# A helical minibinder against a Breoghania monooxygenase family protein

A tyrosine on one of the target's strands is the landmark of this site, lying between a stretch of helix on one side and the backbone of its own strand on the other. The target is an antibiotic biosynthesis monooxygenase family protein from Breoghania sp., possibly a single domain of it, and the binder has 91 residues. The structures described here, and every judgment of binding drawn from them, are computed rather than measured.

Target sequence: MSNLFSIVEITIKPQQRGAYLDPLRELLRKGATSGAFLSQKIHINPRKPSTVVVTLRWTSEEAMRAFQNSDLIHDFLNETAGCLAGPSIYKTFTIESEQTLL

Starting binder: MTIEELDKIEKEVDKGMEFLKERYKNAPDFSLDDSDIYFSALEVYYYFKYLLKEMKKDYENGEYDEANKDPEEKLKADEEFLKLVDEYLKQ

Computed backbone of the complex, before any changes:
Amino acid sequence: MSNLFSIVEITIKPQQRGAYLDPLRELLRKGATSGAFLSQKIHINPRKPSTVVVTLRWTSEEAMRAFQNSDLIHDFLNETAGCLAGPSIYKTFTIESEQTLL
Amino acid sequence: MTIEELDKIEKEVDKGMEFLKERYKNAPDFSLDDSDIYFSALEVYYYFKYLLKEMKKDYENGEYDEANKDPEEKLKADEEFLKLVDEYLKQ
Repeated sequence: MSNLFSIVEITIKPQQRGAYLDPLRELLRKGATSGAFLSQKIHINPRKPSTVVVTLRWTSEEAMRAFQNSDLIHDFLNETAGCLAGPSIYKTFTIESEQTLL
Repeated sequence: MTIEELDKIEKEVDKGMEFLKERYKNAPDFSLDDSDIYFSALEVYYYFKYLLKEMKKDYENGEYDEANKDPEEKLKADEEFLKLVDEYLKQ
């Protein structure tokens, strides 16, 4: 079980969030079906409508690299390029500790 | 600025993207930082391709984008962008 965790912060043009989120949901669904993630979450803040945050816990380093090399990610980036207001921020970590409440 | 000039730059962007993809695919020792850098760079290449596509539409149709009503300012901004692409590809 991998401790690899990624956070992606995306800044989106006005009124383009729906056009970004639809392909994003499909990308994450297909990645999950192919076994890339142990978890995948899309986060929004109603007070910051131009910002979307994605968090991913990867199944393994091998699964992460396979997803990153896949046509799925290339097709997604090509489809959504016009939605971006600026560069996204990608950060990947090793999870040091985890506590589940409830 | 001509469609031929934009097509030439797009080909250079495509070459840069293919080099990035092959390097990442074939480098089994990429670190976590290398993975973040790869995704960031890949996104930049697709963004460049998107903007080049939009610029070709503008020059094919003779239309200004909504954010720039002055043709001289649009041309200047487009030329500055293409210079940034060229500088990025030379890294």

That tyrosine is Tyr90. The site also takes in the target's strand residues Lys91 and Thr92, a loop from Leu84 to Ser88, and helical residues from Arg65 to Gly82. The binder's second helix lies across this surface, with its first helix and the connecting loop at one edge. Each variant is compared with the parent sequence, meaning the best design up to that point.

## His74, Leu77 and the neighboring loop

K21S leaves predicted binding about the same. Lys21, in the binder's first helix, rests against the target's His74, and the shorter serine only grazes it, while binder Lys25 picks up a contact with Asn69. A long side chain seems dispensable here. The parent sequence is unchanged.

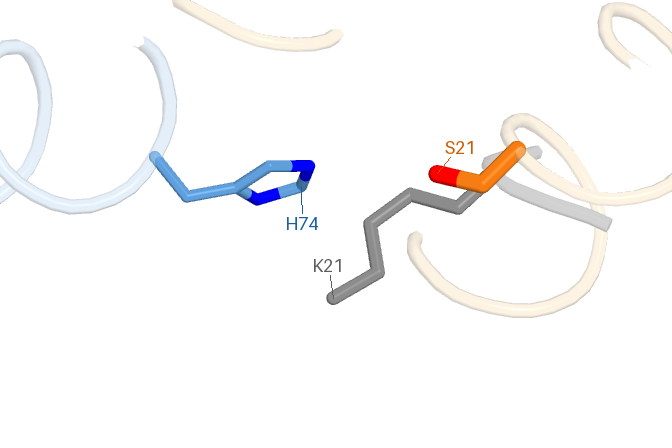
K21S beside the target's His74, with the old side chain in gray, the new one in orange and target residues in blue. Each close-up shows one of several predicted models, with close polar atoms joined by dashes; the description keeps to bonds found in a majority of the models.

With Y46R, predicted binding is far weaker. Tyr46, in the binder's second helix, hydrogen bonds to the target's His74 and lies against His74, Leu77 and Asn78. The arginine variant has no reliable pose, so its contacts cannot be read. A plausible inference is that this patch suits a broad aromatic ring better than a flexible, charged chain. Tyr46 stays.

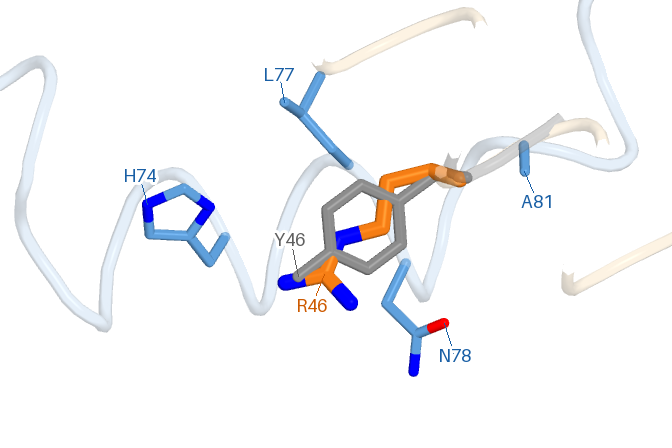
Y46R with the target's His74, Leu77, Asn78 and Ala81.

K25A/E43P/Y47L gives weaker predicted binding and is set aside. Binder Glu43 lies among the target's Leu77, Leu84, Ser88 and Tyr90, hydrogen bonding to the Tyr90 hydroxyl and to both the side chain and backbone of Ser88. Proline retains only the Leu77 contact and is also a poor fit for a helix. The other changes add a little: Ala25 makes a backbone hydrogen bond with the target's Arg65, and Leu47 settles against Leu84. Proline is the likeliest cause, though it is not tested alone.

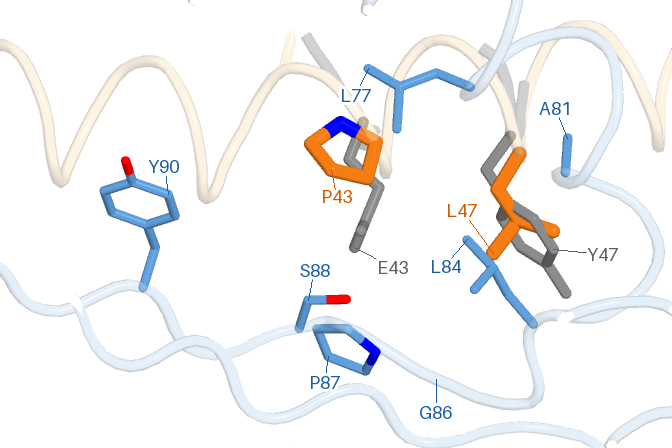
E43P and Y47L near the target's Leu77, Leu84, Ser88 and Tyr90.

## The flanks at Arg65, Gln68 and Gly86

Predicted binding is stronger with Y24M/Y47R, which becomes the parent sequence. In the binder's first helix, Met24 keeps a contact with the target's Gln68 but gives up the tyrosine's hydrogen bonds to Arg65 and Gln68 and its contact with Asn69. On the opposite flank, Tyr47 only brushes the target's Ala81 and Leu84, whereas Arg47 lies along Leu84 and Gly86. Arginine's reach may suit this loop, but the gain cannot be assigned to either change alone.

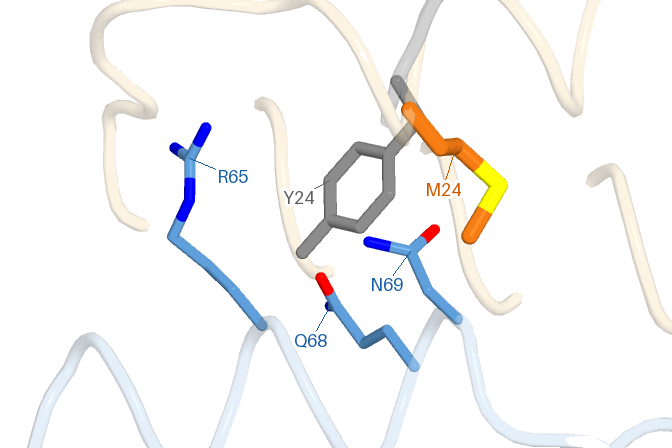
Y24M beside the target's Arg65, Gln68 and Asn69.

A27V/Y46N weakens predicted binding and is not kept. Val27, in the binder's loop, makes the same backbone hydrogen bond to the target's Arg65 as alanine does. Asn46 still touches the target's Leu77 and Asn78 but loses both the packing and the hydrogen bond with His74. The smaller side chain probably covers too little of the helix, although valine may contribute to the loss.

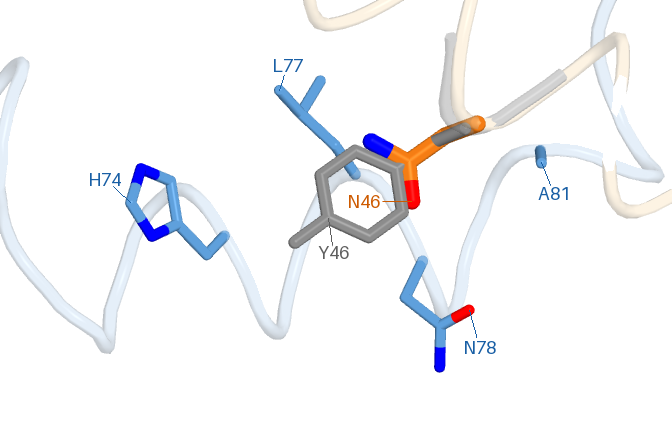
Y46N with the target's His74, Leu77, Asn78 and Ala81.

For M55L, predicted binding is much weaker. Met55, in the binder's second helix, has no consistent contact with the target, yet the leucine variant cannot be placed with confidence. The contacts do not explain this. A branched side chain might disturb the binder's own packing, but that is conjecture. Methionine is retained.

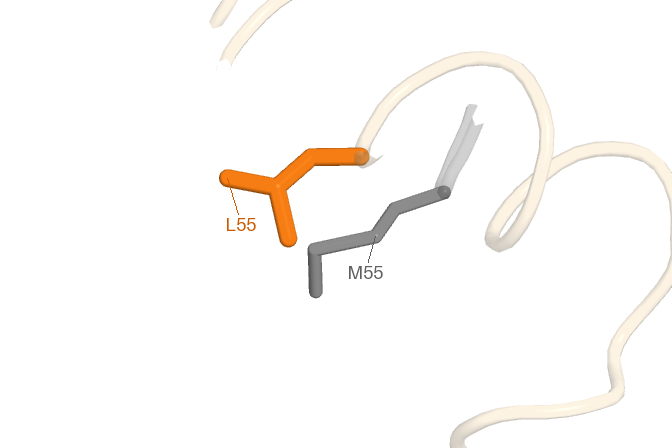
M55L, with the variant laid onto the earlier design's pose and no target residue close enough to draw.

N26E/S35W/E79R strengthens predicted binding, and all three changes pass into the parent sequence. Binder positions 26 and 79 make no lasting target contact before or after. Ser35, in the second helix, hydrogen bonds to the target's Gln68, and tryptophan trades this for packing against Arg65 and Gln68, while binder Phe30 loses its contact with Arg65. An indole ring can lie well along such long polar side chains. That makes Trp35 the natural explanation, though the two charge changes could act indirectly.

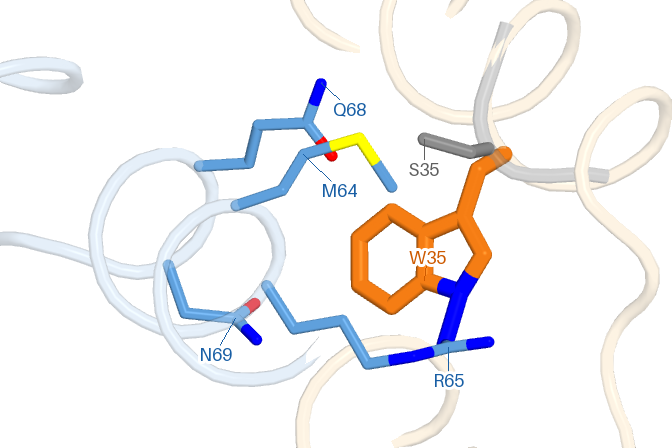
S35W with the target's Met64, Arg65, Gln68 and Asn69.

## Around Tyr90

F39M makes no appreciable difference to predicted binding. Binder Phe39 sits among the target's Gln68, Ile73, Leu77 and Tyr90, and methionine reaches all of these except Leu77. Elsewhere, binder Phe30 gains a contact with Glu61 and binder Glu43 no longer packs against Tyr90. This largely nonpolar spot appears to accept a flexible hydrophobic chain of similar size. The parent sequence keeps Phe39.

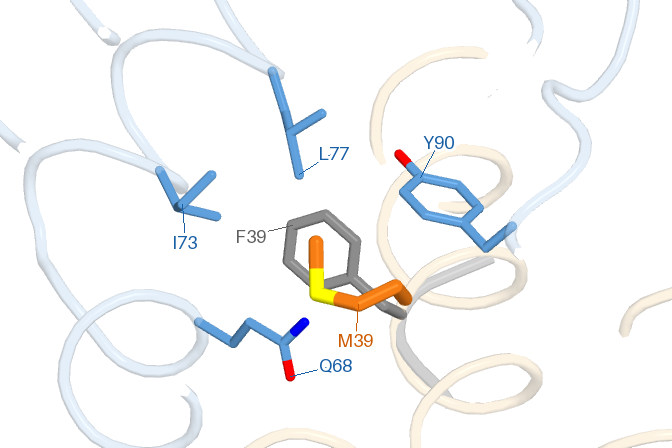
F39M among the target's Gln68, Ile73, Leu77 and Tyr90.

Predicted binding also holds level with E43F, which is not adopted. Phenylalanine touches the target's Leu77 and Ser88 but cannot make the glutamate's hydrogen bonds. Binder Ala27, Leu32 and Ser40 lose contacts with Arg65, Thr92 and Tyr90 respectively, while Lys25 gains one with Asn69. The polar network at position 43 is therefore replaceable in the model, perhaps because burying a ring makes up for it.

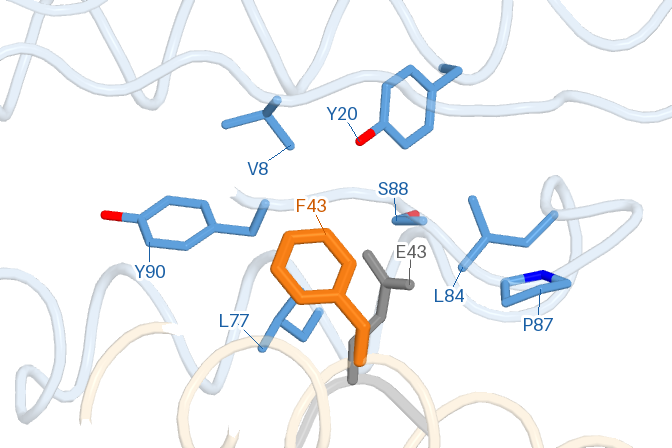
E43F near the target's Leu77, Leu84, Ser88 and Tyr90.

With A27S/E43Y/Y46F, predicted binding becomes far weaker, and the variant is dropped. Ser27 loses the backbone hydrogen bond to the target's Arg65. Tyr43 reaches the target's Val8 and touches Leu77 and Ser88, without the glutamate's hydrogen bonds. Phe46 preserves the ring's packing but lacks the hydroxyl to bond with His74. Binder Ser40 and Leu42 also lose their contacts with Tyr90 and His74. Since phenylalanine is tolerated at 43, losing glutamate is unlikely to be the whole story, and several small losses may add up.

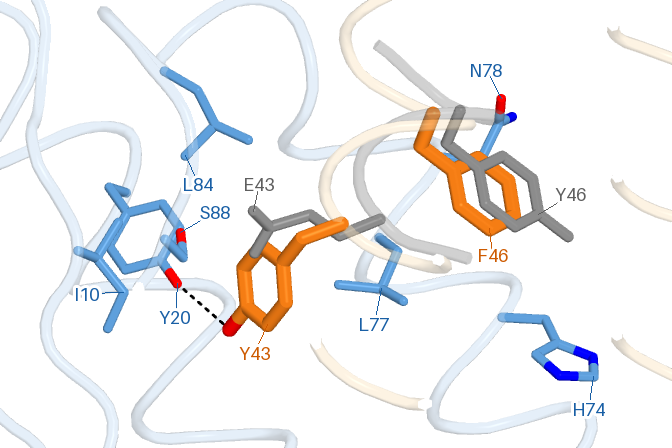
E43Y and Y46F near the target's His74, Leu77, Asn78 and Ser88.

## From Asn78 across to Thr92

K21P/K25R/Y46K yields weaker predicted binding, so the parent sequence stands. Pro21 leaves the target's His74 and only skims Asn69, and Arg25 is marginal to the interface, like the lysine it replaces. Lys46 keeps the tyrosine's packing partners and hydrogen bonds to both His74 and Asn78 of the target. Those contacts do not account for the decline, which may reflect proline in the first helix or the cost of ordering a flexible lysine. They also caution against blaming the Y46R result on positive charge alone.

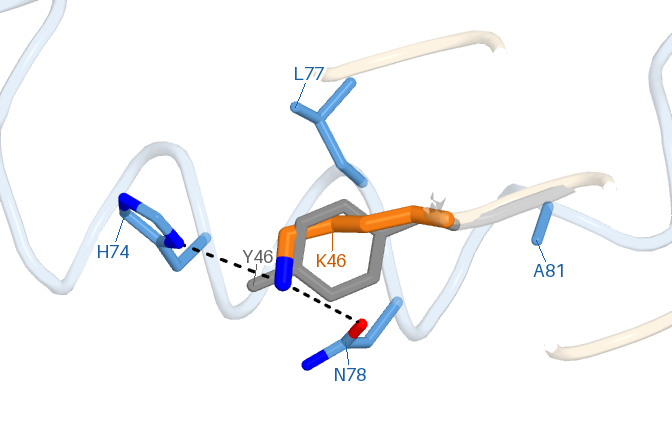
Y46K with the target's His74, Leu77, Asn78 and Ala81.

Predicted binding is much weaker for K25P/D36E/Y46D, which is discarded. Binder Asp36 lies along the target's Tyr90, Lys91 and Thr92, hydrogen bonding to both the backbone and side chain of Thr92. The longer glutamate keeps the backbone bond but loses the side-chain bond and the packing on Thr92. Asp46 touches only the target's Leu77. Pro25 contacts Asn69, and binder Ala27 loses its bond to Arg65. With both ends of the interface loosened and a proline in a helix, no single cause can be picked out.

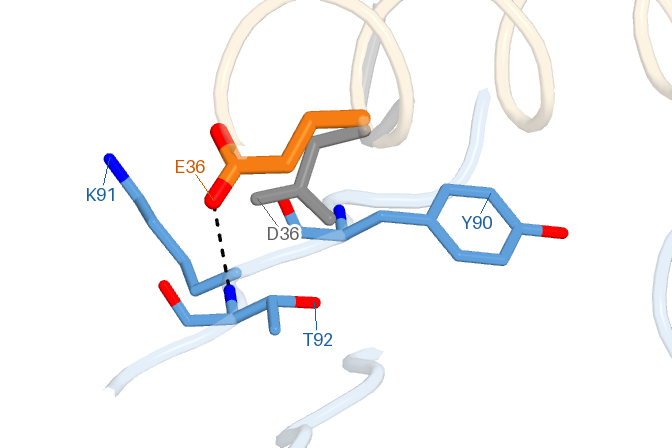
D36E against the target's Tyr90, Lys91 and Thr92.

F39W/Y50G leaves predicted binding far weaker and is not carried forward. Trp39 extends to the target's Trp58 and Phe67 while losing Leu77. Binder Met24 gains a contact with Gln68, and Glu43 stops packing against Tyr90. Glycine removes the ring with which binder Tyr50 covers the target's Ala81 and Gly82, and it tends to destabilize helices. Either crowding at 39 or the gap at 50 could be responsible; reaching additional target residues does not ensure a better prediction.

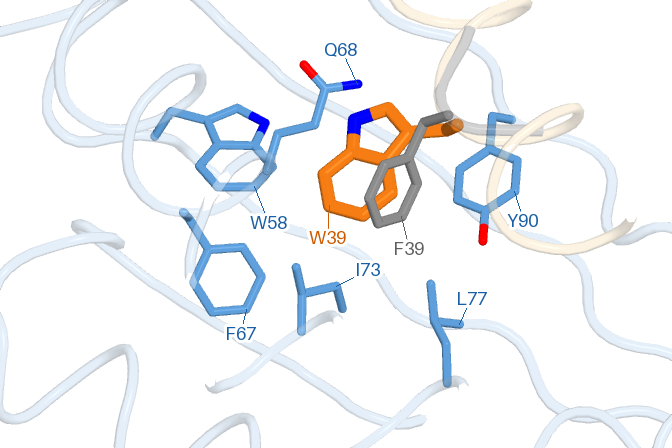
F39W among the target's Trp58, Phe67, Gln68, Ile73, Leu77 and Tyr90.

K25H/D36Y/E43L also weakens predicted binding sharply, and the parent sequence remains. His25 touches the target's Asn69, Tyr36 contacts only Tyr90, and Leu43 lies against Leu77 and Tyr90. The hydrogen bonds from these last two positions to Thr92 and Ser88 disappear. The pose shifts, and binder Ala27, Leu32 and Ser40 lose contacts too. Removing both carboxylates together may leave little to hold the helix in register along the strand.

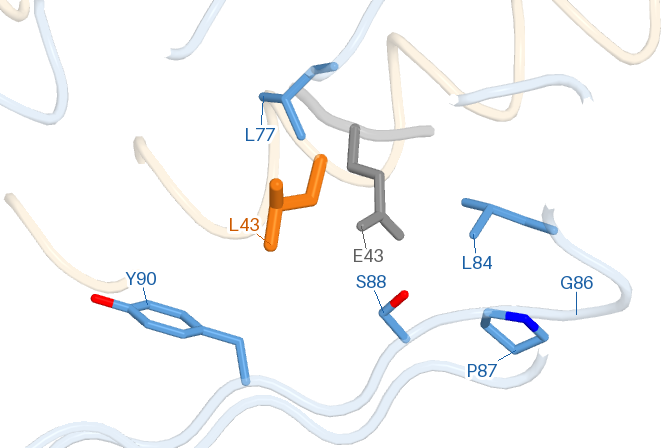
E43L near the target's Leu77, Leu84, Ser88 and Tyr90.

Under F39N/E43K/Y46D, predicted binding is far weaker. No dependable pose emerges, and the changes are not kept. All three binder positions normally touch the target's Leu77. The variant swaps two aromatic rings for short polar groups and reverses the charge facing Ser88 and Tyr90, which probably strips away much of the nonpolar center of the interface.

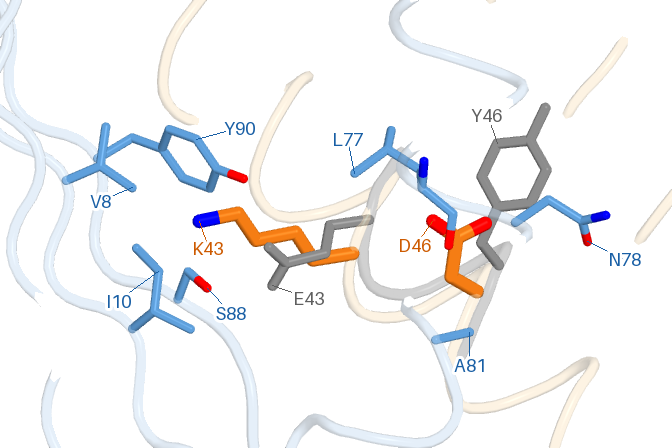
E43K and Y46D near the target's Leu77, Asn78, Ser88 and Tyr90, with the variant laid onto the earlier design's pose.

## Leu77 and the binder's first helix

L42M leaves predicted binding essentially unchanged. Binder Leu42 touches the target's His74 and Leu77, and methionine keeps only His74. The position appears to tolerate a similar hydrophobic side chain without benefiting from it, so leucine stays.

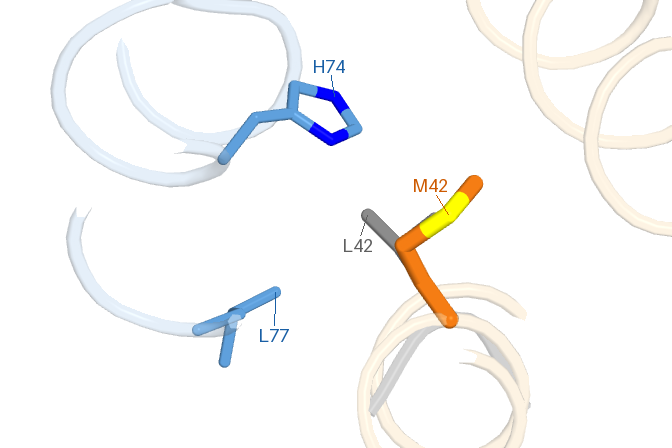
L42M beside the target's His74 and Leu77.

V13A makes predicted binding stronger and joins the parent sequence. Position 13, in the binder's first helix, has no persistent target contact with either residue. Elsewhere, binder Lys25 and Trp35 gain contacts with the target's Asn69, while Leu42 loses its contact with His74 and Tyr46 its hydrogen bond to that residue. Alanine favors helices more than valine does and may let the binder settle slightly differently, but the contacts offer no direct explanation.

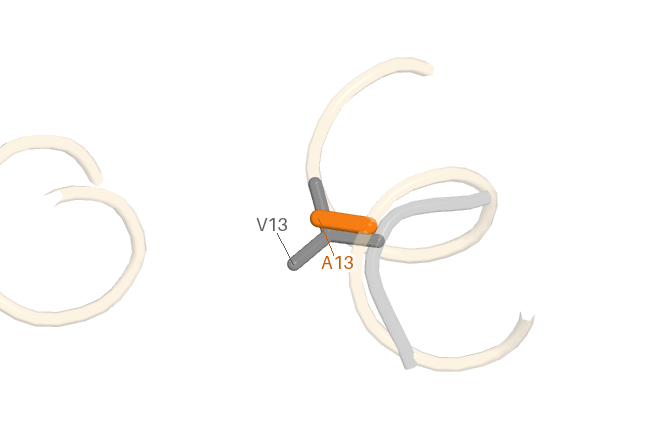
V13A, with no target residue close enough to draw.

## What the target wants from a binder

The best design overall carries V13A/Y24M/N26E/S35W/Y47R/E79R. Its interface is modelled with confidence, and its predicted binding is far stronger than that of the starting binder.

Final binder: MTIEELDKIEKEADKGMEFLKERMKEAPDFSLDDWDIYFSALEVYYRFKYLLKEMKKDYENGEYDEANKDPEEKLKADREFLKLVDEYLKQ

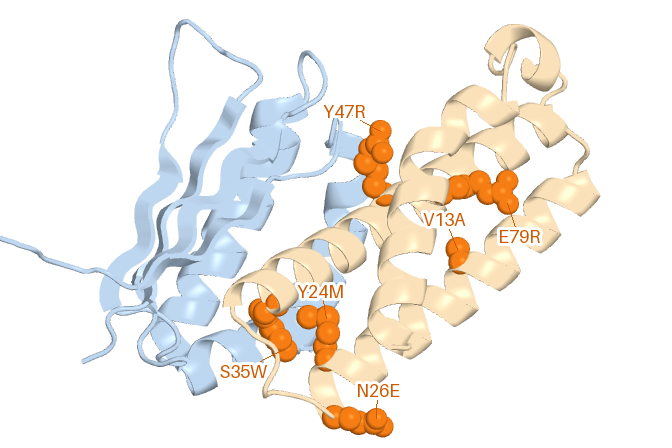
The whole final complex, with the target in pale blue, the binder in pale orange and side chains that differ from the start as orange spheres.

The predictions favor a helix with a hydrophobic center over the target's Ile73, Leu77 and Tyr90. Binder position 39 takes phenylalanine or methionine, and 42 takes leucine or methionine. Tyrosine is preferred at 46: every variant replacing it has weaker predicted binding, though only arginine is tested alone. The best design keeps that ring's packing without its hydrogen bond to His74.

Along the target's strand and loop, the predictions favor Asp36 bonded to Thr92, and Glu43 bonded to Ser88 and Tyr90, with phenylalanine a comparable alternative at 43. On the flanks, the best design places Trp35 against the target's Arg65, Gln68 and Asn69, Arg47 in a hydrogen bond with the backbone of Ala85, and Tyr50 over Ala81 and Gly82. Support for those three, and for Asp36, comes only from combined changes.

The predictions argue against proline or glycine in the contacting helices, short polar residues at 39 and 46, and replacing both Asp36 and Glu43 with hydrophobic side chains. Away from the interface they favor Ala13 and Met55, where even modest changes alter predicted binding without touching the target.